# Substitutions in a nanobody designed against CcmA

The target is the cell shape determination protein CcmA from Burkholderiales, possibly a single domain of it.

Target sequence: MFKKLKLGQPSKDQQIDKTVIGQSAVVVGNIVSQDLVQLKGHVVGNIDVNGSPNAQLSVLSQAHVEGDINAQQAVVNGVVMGNIESNGRVELHAGADVKGNISYATMAIEHGAKLYGMMSNNNVEQH

The binder is a nanobody (VHH) of 113 residues.

Starting sequence: DVQLVESGGGLVQPGGSLRLSCAASESTAHLYSIAWYRQGPGEQRELVAVILYDGRTNYADSVKGRFTISRDNAKNMVYLLMSNLRPEDTAVYYCNRNINAPWGQGTQVTVSS

Here is the predicted structure of the unmutated complex.
Amino acid sequence: MFKKLKLGQPSKDQQIDKTVIGQSAVVVGNIVSQDLVQLKGHVVGNIDVNGSPNAQLSVLSQAHVEGDINAQQAVVNGVVMGNIESNGRVELHAGADVKGNISYATMAIEHGAKLYGMMSNNNVEQH
Amino acid sequence: DVQLVESGGGLVQPGGSLRLSCAASESTAHLYSIAWYRQGPGEQRELVAVILYDGRTNYADSVKGRFTISRDNAKNMVYLLMSNLRPEDTAVYYCNRNINAPWGQGTQVTVSS
């Protein structure tokens, strides 16, 4: 059962929409959101979570992403097979297993996190 | 960089069968989920079936029960067995590891009465 998810528009009230991709869910396609996204399931495609200062992607411990992530903030505790690009903060928690390159403004790495790729700080790179 | 090459297309009568093949250039292809897509004349490319890295499969509703995706990791092959073909299945079929990866040439399937 394949579905391409399109996330709702952000609320104009002070509430922030939150999208949860459940553990049994499989998304084959791209995800685009301006708010909070929590991934517990599997994504085969690219993820773009930007467009507001509070935009954040959380890749939870059982999640598996095959594709590139472009996010304002990224918190990773699962598997990412692809590159992560962030103009803000990237956190790699203990369960993180990232196969790809990471670009970040700030970064935190917990012991146990795995990265098979290069890290680049955006503040020092020529653009 | 995993390259995928499609083959096995052809002209077939309605109700017929074809098996498409997706040959991977690298033995590491088994680490990826692989999907079949199709693009009919003047249409956008659409997902048909996926086989995940862990072997689970999913199908578009339009092909469920008629198509079967399978994987032979020893041969670096992914197959799409298409049965009970309909004229609406006419398209160029592509396999890919996700929609953002480079696309191959595809293989033409034509179902014509």
């Amino acid at each position: 059962m394949f579905k391409k998810l399109k996330l709702g528009q952000p609320s104009k009230d002070q509430q922030i929409d939150k999208t949860v991709i459940g553990q049994s869910a499989v998304v084959v396609g791209n995800i685009v959101s301006q708010d909070l996204v929590q991934l517990k399931g599997h994504v085969v495609g690219n993820i773009d979570v930007n467009g507001s200062p509070n935009a954040q992607l959380s890749v939870l411990s059982q999640a598996h992403v095959e594709g590139d992530i472009n996010a304002q903030q990224a918190v990773v505790n699962g598997v990412v097979m692809g590159n992560i690009e962030s103009n803000g903060r990237v956190e790699l928690h203990a369960g993180a297993d990232v196969k790809g390159n990471i670009s970040y403004a700030t970064m935190a790495i917990e012991h146990g996190a795995k990265l098979y790729g290069m890290m680049s700080n955006n503040n020092v790179e020529q653009h | 960089d995993v390259q995928l090459v499609e083959s096995g297309g052809g002209l077939v009568q309605p109700g017929g069968s074809l098996r498409l093949s997706c040959a991977a250039s690298e033995s590491t292809a088994h680490l990826y989920s692989i999907a079949w897509y199709r693009q009919g004349p003047g249409e956008q490319r659409e997902l048909v079936a996926v086989i995940l890295y862990d072997g689970r499969t999913n199908y578009a509703d339009s092909v469920k029960g008629r198509f079967t995706i399978s994987r032979d990791n020893a041969k670096n092959m992914v197959y799409l067995l298409m049965s009970n073909l309909r004229p609406e299945d006419t398209a160029v079929y592509y396999c890919n590891r996700n929609i953002n990866a480079p696309w191959g040439q595809g293989t033409q399937v034509t179902v014509s009465s």

Numbering runs sequentially along each chain and follows no antibody scheme. The site on CcmA comprises strand residues V26, V28, H42, V44, N46, E66 and M81, along with loop residues S24, G29, N30, G45 and G67.

In the starting design's CDR1, Y32 rests on target M81, and S33 hydrogen-bonds to target E66. In CDR2, V50 joins framework residue L47 against target V28, L52 covers target V26, Y53 lies against target H42 and H64, and R56 hydrogen-bonds to target H42. In CDR3, N98 meets target V44 and G45, I99 meets target G29 and N30, and N100 hydrogen-bonds to target N30 and N46.

All structures and binding outcomes here are model predictions, so experiments might show something different. Each candidate is built from and compared with the parent, the best design up to that point. Substitutions are always in the binder.

## S33V

By the model's reckoning, the S33V variant is a much weaker binder than the parent. S33 in CDR1 hydrogen-bonds to target E66 through backbone and side chain. Valine replaces the hydroxyl with a branched hydrocarbon, which probably leaves the carboxylate short of a partner. The candidate has no reliable pose in which to check this.

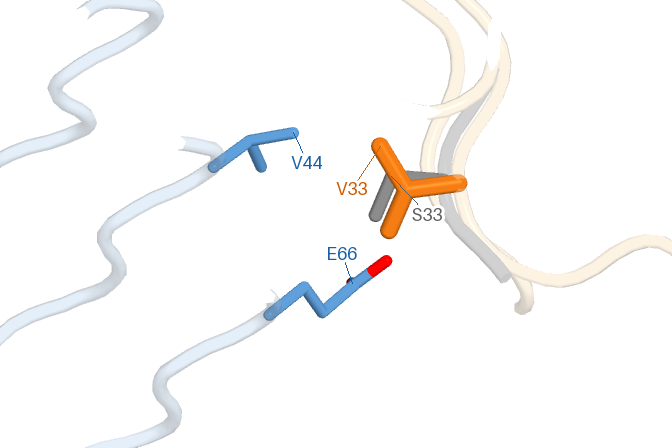
S33V overlaid on the parent's pose, with the old side chain in gray, the new one in orange, and target V44 and E66 in blue. Dashes in these pictures mark polar contacts in a single prediction; a bond that most other predictions lack is treated as absent in the text.

## L52A

With L52A, the candidate is predicted to hold the target more loosely than the parent. L52 in CDR2 sits against target V26, a natural hydrophobic pairing. Alanine is probably too short to cover that valine, although its placement is uncertain.

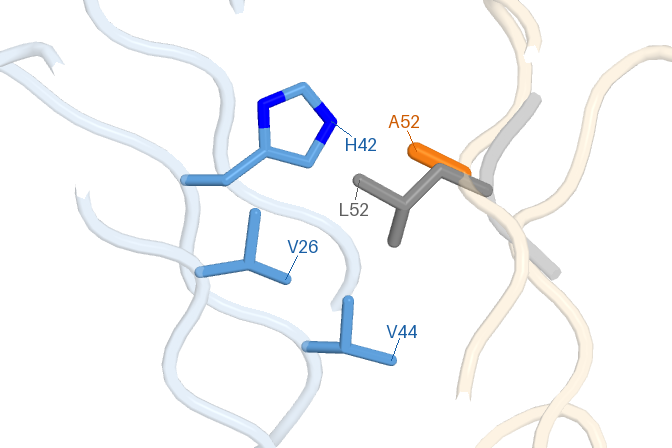
L52A with target V26, H42 and V44.

## L31M+N100D

The pair L31M+N100D falls far below the parent in predicted binding. L31 in CDR1 only grazes target M81, whereas N100 in CDR3 hydrogen-bonds to target N30 and N46. Aspartate keeps asparagine's shape but gives up its amide donor and adds a charge. That is a plausible cause, but no dependable pose emerges and the substitutions cannot be separated.

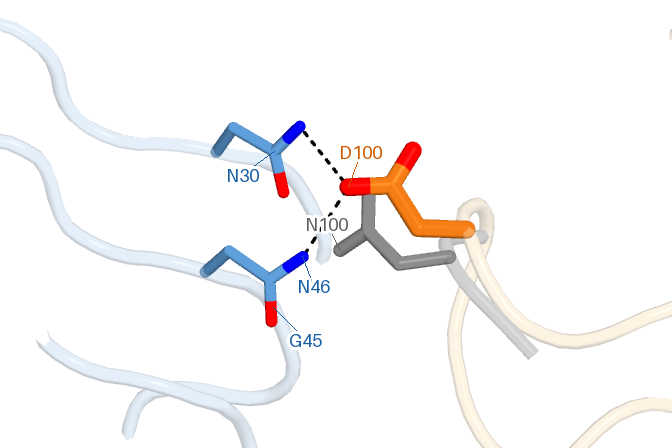
N100D with target N30, G45 and N46.

## Y53H

The binder bearing Y53H is predicted to outperform the parent. Y53 in CDR2 lies against target H42 and H64. Histidine keeps those contacts and adds a hydrogen bond to H64, suggesting that a smaller ring with polar nitrogens suits this patch. Y53H is carried forward.

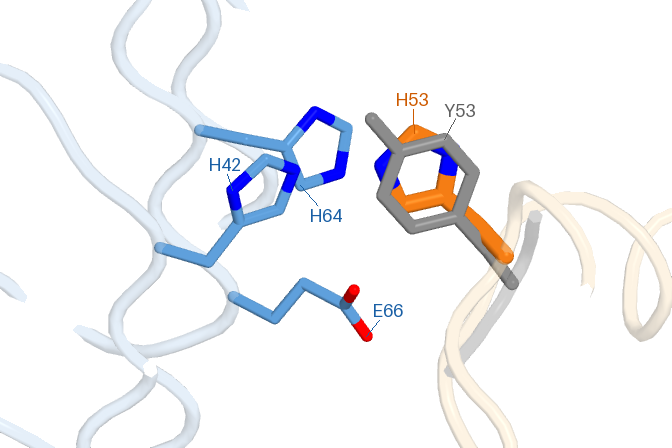
Y53H with target H42, H64 and E66.

## H53N+N58L

For the H53N+N58L variant, computed affinity improves. N53 gives up the ring packing against target H42 and H64, but its amide hydrogen-bonds to target H64 and E66. Further along CDR2, N58 has no lasting contact, while L58 reaches the hydrophobic side chain of target V26. Either change could account for the gain, and both pass into the new parent.

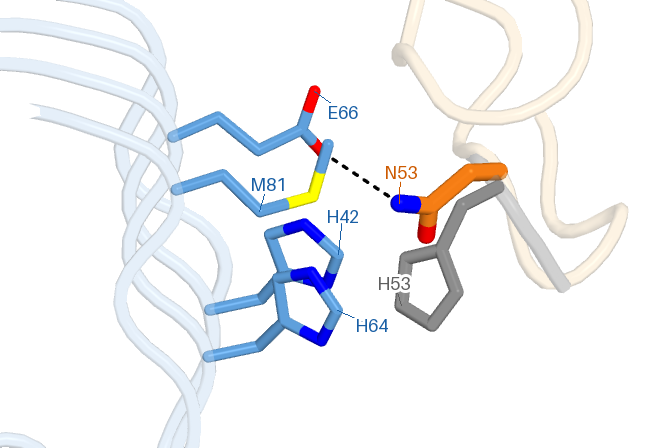
H53N with target H42, H64, E66 and M81.

## N100Y

The takeaway for N100Y is that predicted binding deteriorates sharply. Tyrosine still leans on target N46, but the hydrogen bonds that asparagine makes to target N30 and N46 are gone. Packing alone appears to be a poor replacement for pairing amide with amide.

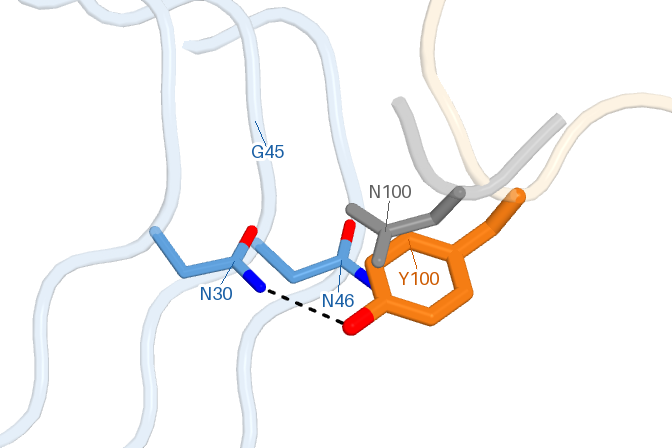
N100Y with target N30, G45 and N46.

## S33I

The model rates S33I a far weaker binder than the parent. Like valine, isoleucine is branched and nonpolar, so its side chain cannot reproduce serine's hydrogen bond to target E66. This explanation rests on the parent's contacts, since the candidate cannot be placed with confidence.

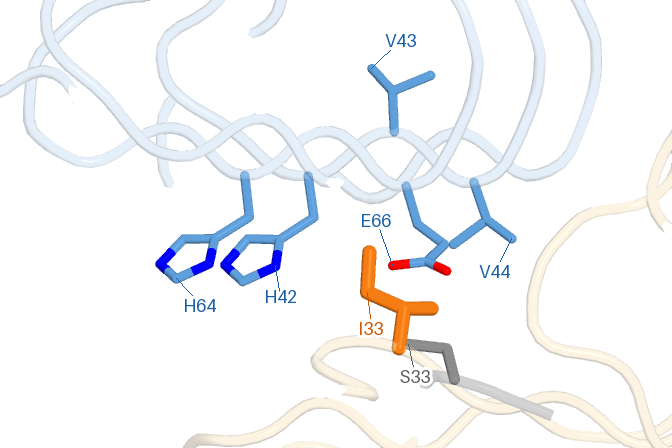
S33I with target H42, V43, V44, H64 and E66.

## N100I

N100I yields a binder expected to be much looser than the parent. Isoleucine is close to asparagine in size but offers no polar group to target N30 or N46. Its pose is unresolved, yet the result suggests that position 100 depends on more than filling space.

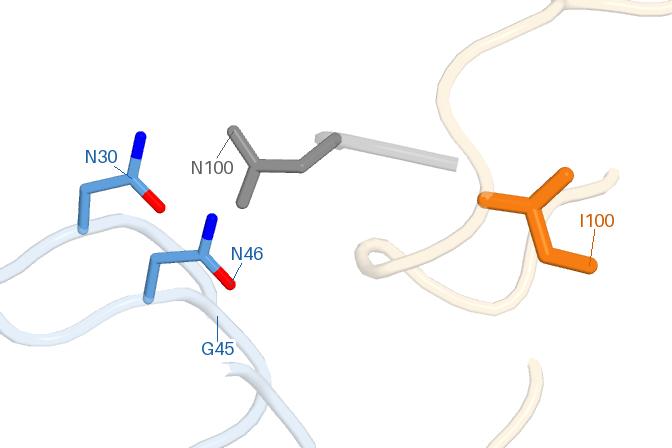
N100I overlaid on the parent's pose, with target N30, G45 and N46.

## R56Y+N100W

Set against the parent, R56Y+N100W is predicted to underperform by a wide margin. In this parent, R56 in CDR2 only brushes target S24, V26 and H42, while N100 keeps its hydrogen bonds to target N30 and N46. Losing that amide fits the earlier results at position 100, but the modelled complex is unreliable and R56Y may also contribute.

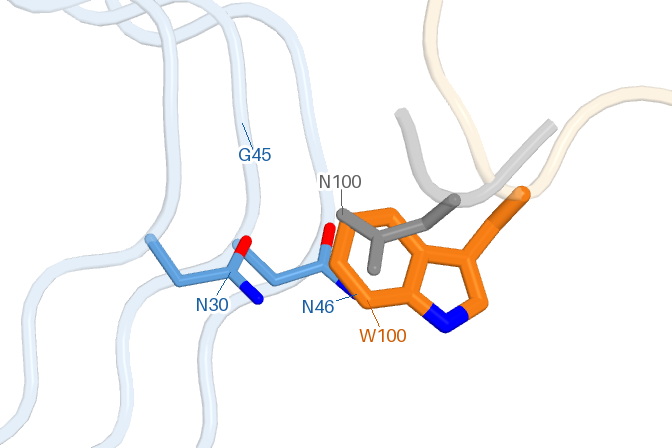
N100W with target N30, G45 and N46.

## S33M

The binder bearing S33M performs far worse than the parent in the model. Methionine is flexible and unbranched, so branching alone is unlikely to explain the losses at this position. No clear pose forms, and the likely causes remain added bulk and the missing hydroxyl beside target E66.

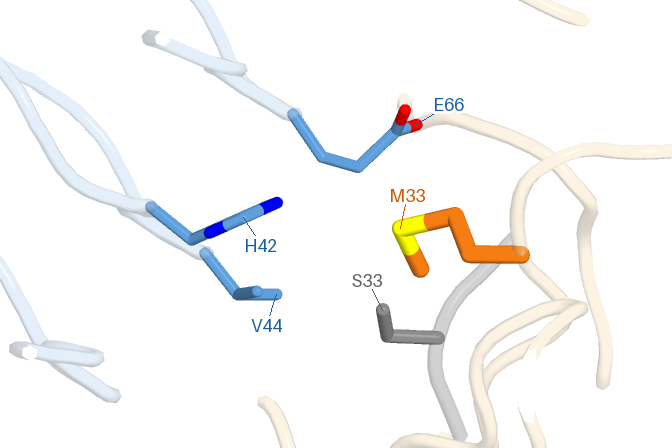
S33M with target H42, V44 and E66.

## Y32F+R97S

For Y32F+R97S, predicted affinity declines steeply. F32 in CDR1 rests on target M81 just as tyrosine does, and S97 in CDR3 loses only arginine's glancing contact with target V44. These small contact changes do not explain so large a drop, and neither substitution can be singled out.

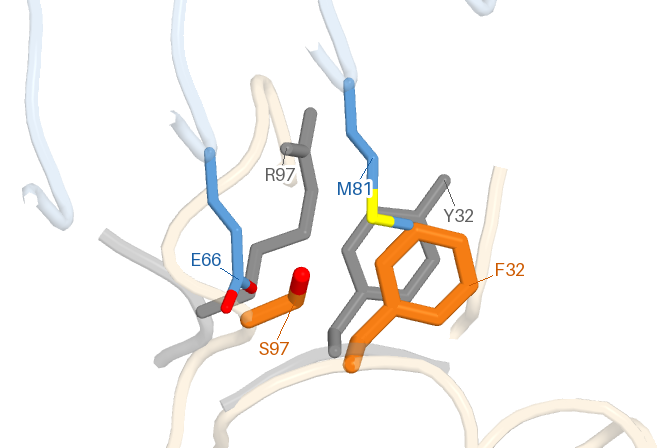
Y32F+R97S with target E66 and M81.

## S33Y

The result for S33Y is that modelled binding deteriorates greatly. Tyrosine has a hydroxyl, but carries it at the far end of a large ring, where it probably cannot meet target E66 as serine's does. The candidate settles into no trustworthy pose.

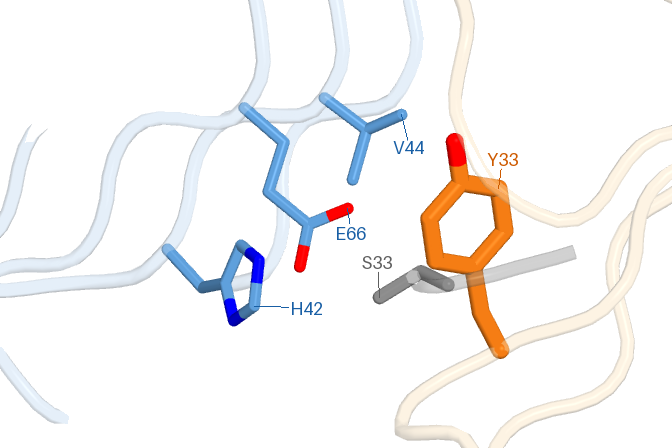
S33Y with target H42, V44 and E66.

## I99A

By the model's reckoning, I99A is about as good a binder as the parent. I99 in CDR3 lies against target G29 and N30, whereas alanine makes no persistent contact. The hydrogen bond from binder N53 to target H64 also disappears. Neither interaction seems to contribute much, and the parent stays unchanged.

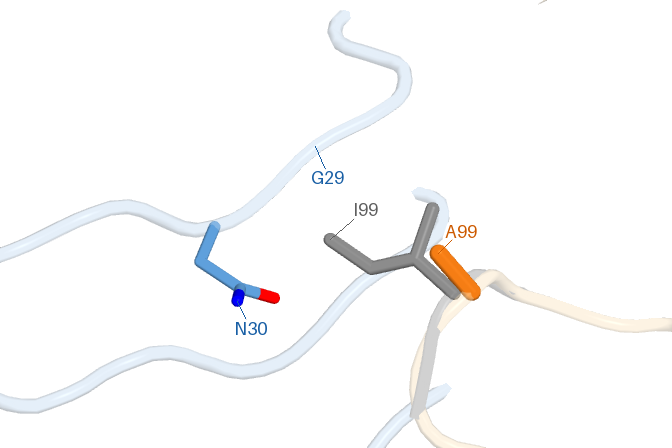
I99A with target G29 and N30.

## R56W+L58K

With R56W+L58K, the resulting binder is predicted to be looser than the parent. W56 settles against target V26, which arginine only skims, while K58 loses leucine's contact with that same valine. The new ring may be an inadequate replacement for the leucine, though this candidate alone cannot apportion the loss.

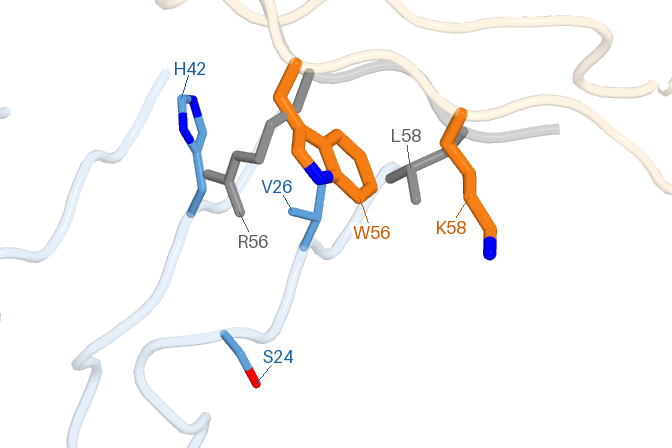
R56W+L58K with target S24, V26 and H42.

## L52Y

L52Y stands far below the parent in computed binding. In this parent, L52 fits against target V26 and H42. Tyrosine is longer and more rigid and may crowd that space, although there is no firm pose to show it. Together with L52A, this points to a preference for a medium-sized aliphatic side chain.

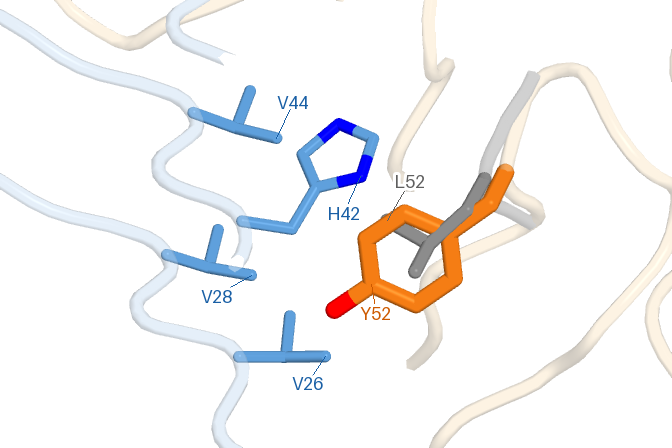
L52Y overlaid on the parent's pose, with target V26, V28, H42 and V44.

## R56W

The binder bearing R56W alone is predicted to underperform the parent severely. R56 has only marginal contact with target S24, V26 and H42, and the variant's pose is uncertain, so contacts do not explain the loss. The drop is larger than with R56W+L58K. One possibility is that W56 and L58 compete for room near target V26.

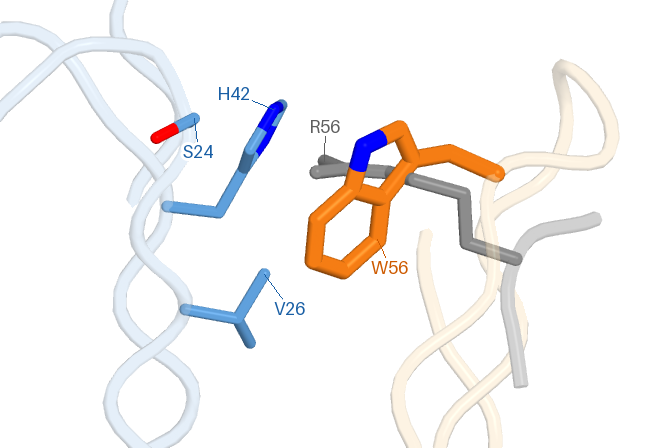
R56W with target S24, V26 and H42.

## I99E

For the I99E variant, predicted affinity improves. Glutamate exchanges isoleucine's packing against target G29 and N30 for a hydrogen bond to N30, whose amide is a good donor for a carboxylate. Binder N53 loses its bond to target H64, as it does with I99A. Since alanine brings no gain, the new polar contact is the likely benefit. I99E is carried forward.

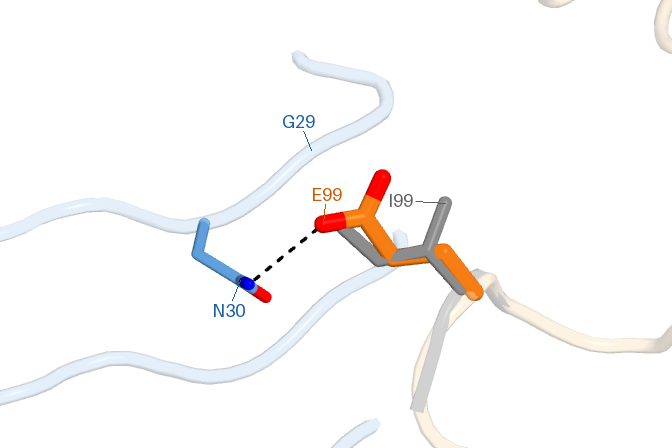
I99E with target G29 and N30.

## L52F+N100H

The takeaway for L52F+N100H is a large loss of predicted binding. Phenylalanine puts a ring where leucine fits against target V26 and H42. Histidine can form hydrogen bonds, but perhaps not with the geometry that asparagine presents to target N30 and N46. Without a credible pose or the single substitutions, either or both may be responsible.

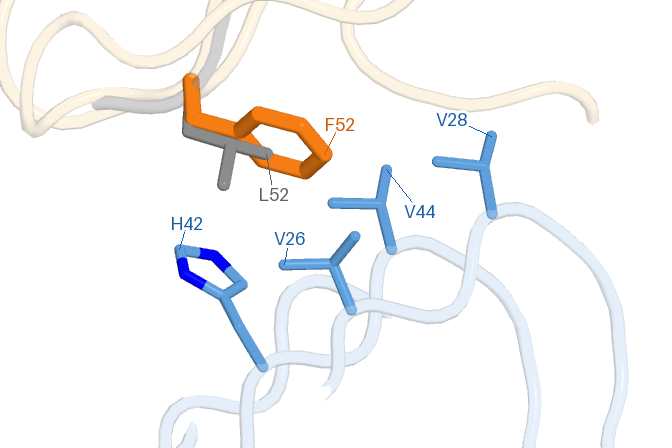
L52F with target V26, V28, H42 and V44.

## S33Q

The model judges S33Q a much weaker binder than the parent. Glutamine keeps the backbone hydrogen bond to target E66 and presses against target V44, H64 and E66, but serine's side-chain bond is lost. Binder N53 also loses its bond to E66, instead touching and hydrogen-bonding to H64, and binder R56 gains a bond to the backbone of target S24. The added contacts apparently cannot make up for the disrupted hydrogen bonding around E66.

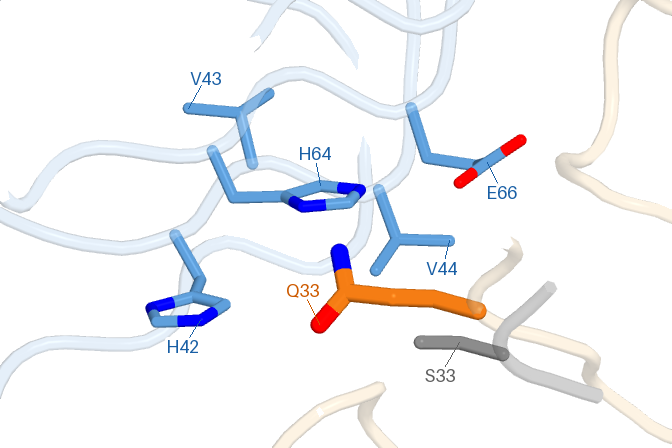
S33Q with target H42, V43, V44, H64 and E66.

## Final design: Y53N+N58L+I99E

The best design overall carries Y53N (reached by way of histidine), N58L and I99E. It is predicted to bind far better than the starting design, and its interface is modelled with confidence.

Final sequence: DVQLVESGGGLVQPGGSLRLSCAASESTAHLYSIAWYRQGPGEQRELVAVILNDGRTLYADSVKGRFTISRDNAKNMVYLLMSNLRPEDTAVYYCNRNENAPWGQGTQVTVSS

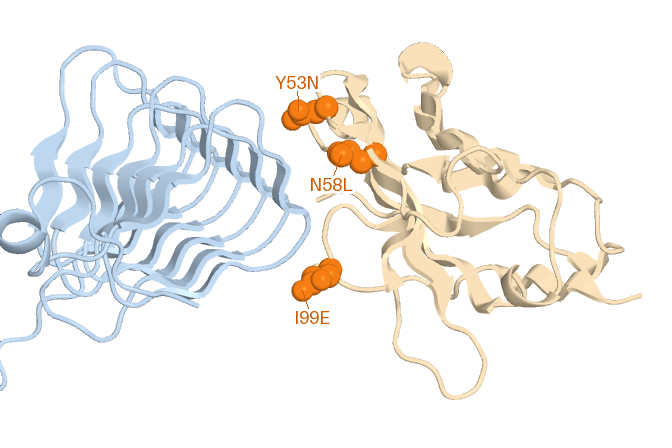
The whole final complex, with the target in pale blue, the binder in pale orange, and the side chains changed by Y53N+N58L+I99E as orange spheres.

## What the predictions favor against CcmA

The predictions favor small polar side chains at target E66 and at target N30 and N46. Binder S33 and N53 hydrogen-bond to E66, and binder N98 bonds to its backbone while lying against target V44 and G45. Every replacement tried for S33 is larger, and each is predicted to bind far worse. Binder N100 pairs with target N30 and N46, and every candidate lacking it suffers a similarly large predicted loss. Next to it, position 99 is more tolerant and does best with a glutamate that can accept a hydrogen bond from target N30.

The target's hydrophobic residues call for nonpolar partners of the right size. Binder L52 and L58 cover target V26, binder L47 covers target V28, and binder Y32 rests on target M81. At position 52, leucine is favored over both alanine and tyrosine. N53 and L58 are supported only as a pair.

The predictions argue against added bulk at position 33, loss of the amide at 100, large rings at 52 or 56, and the combination Y32F+R97S. Extra packing does not appear to repay the loss of well-placed hydrogen bonds here, and a residue with little direct contact, such as binder R56, is not necessarily free to change.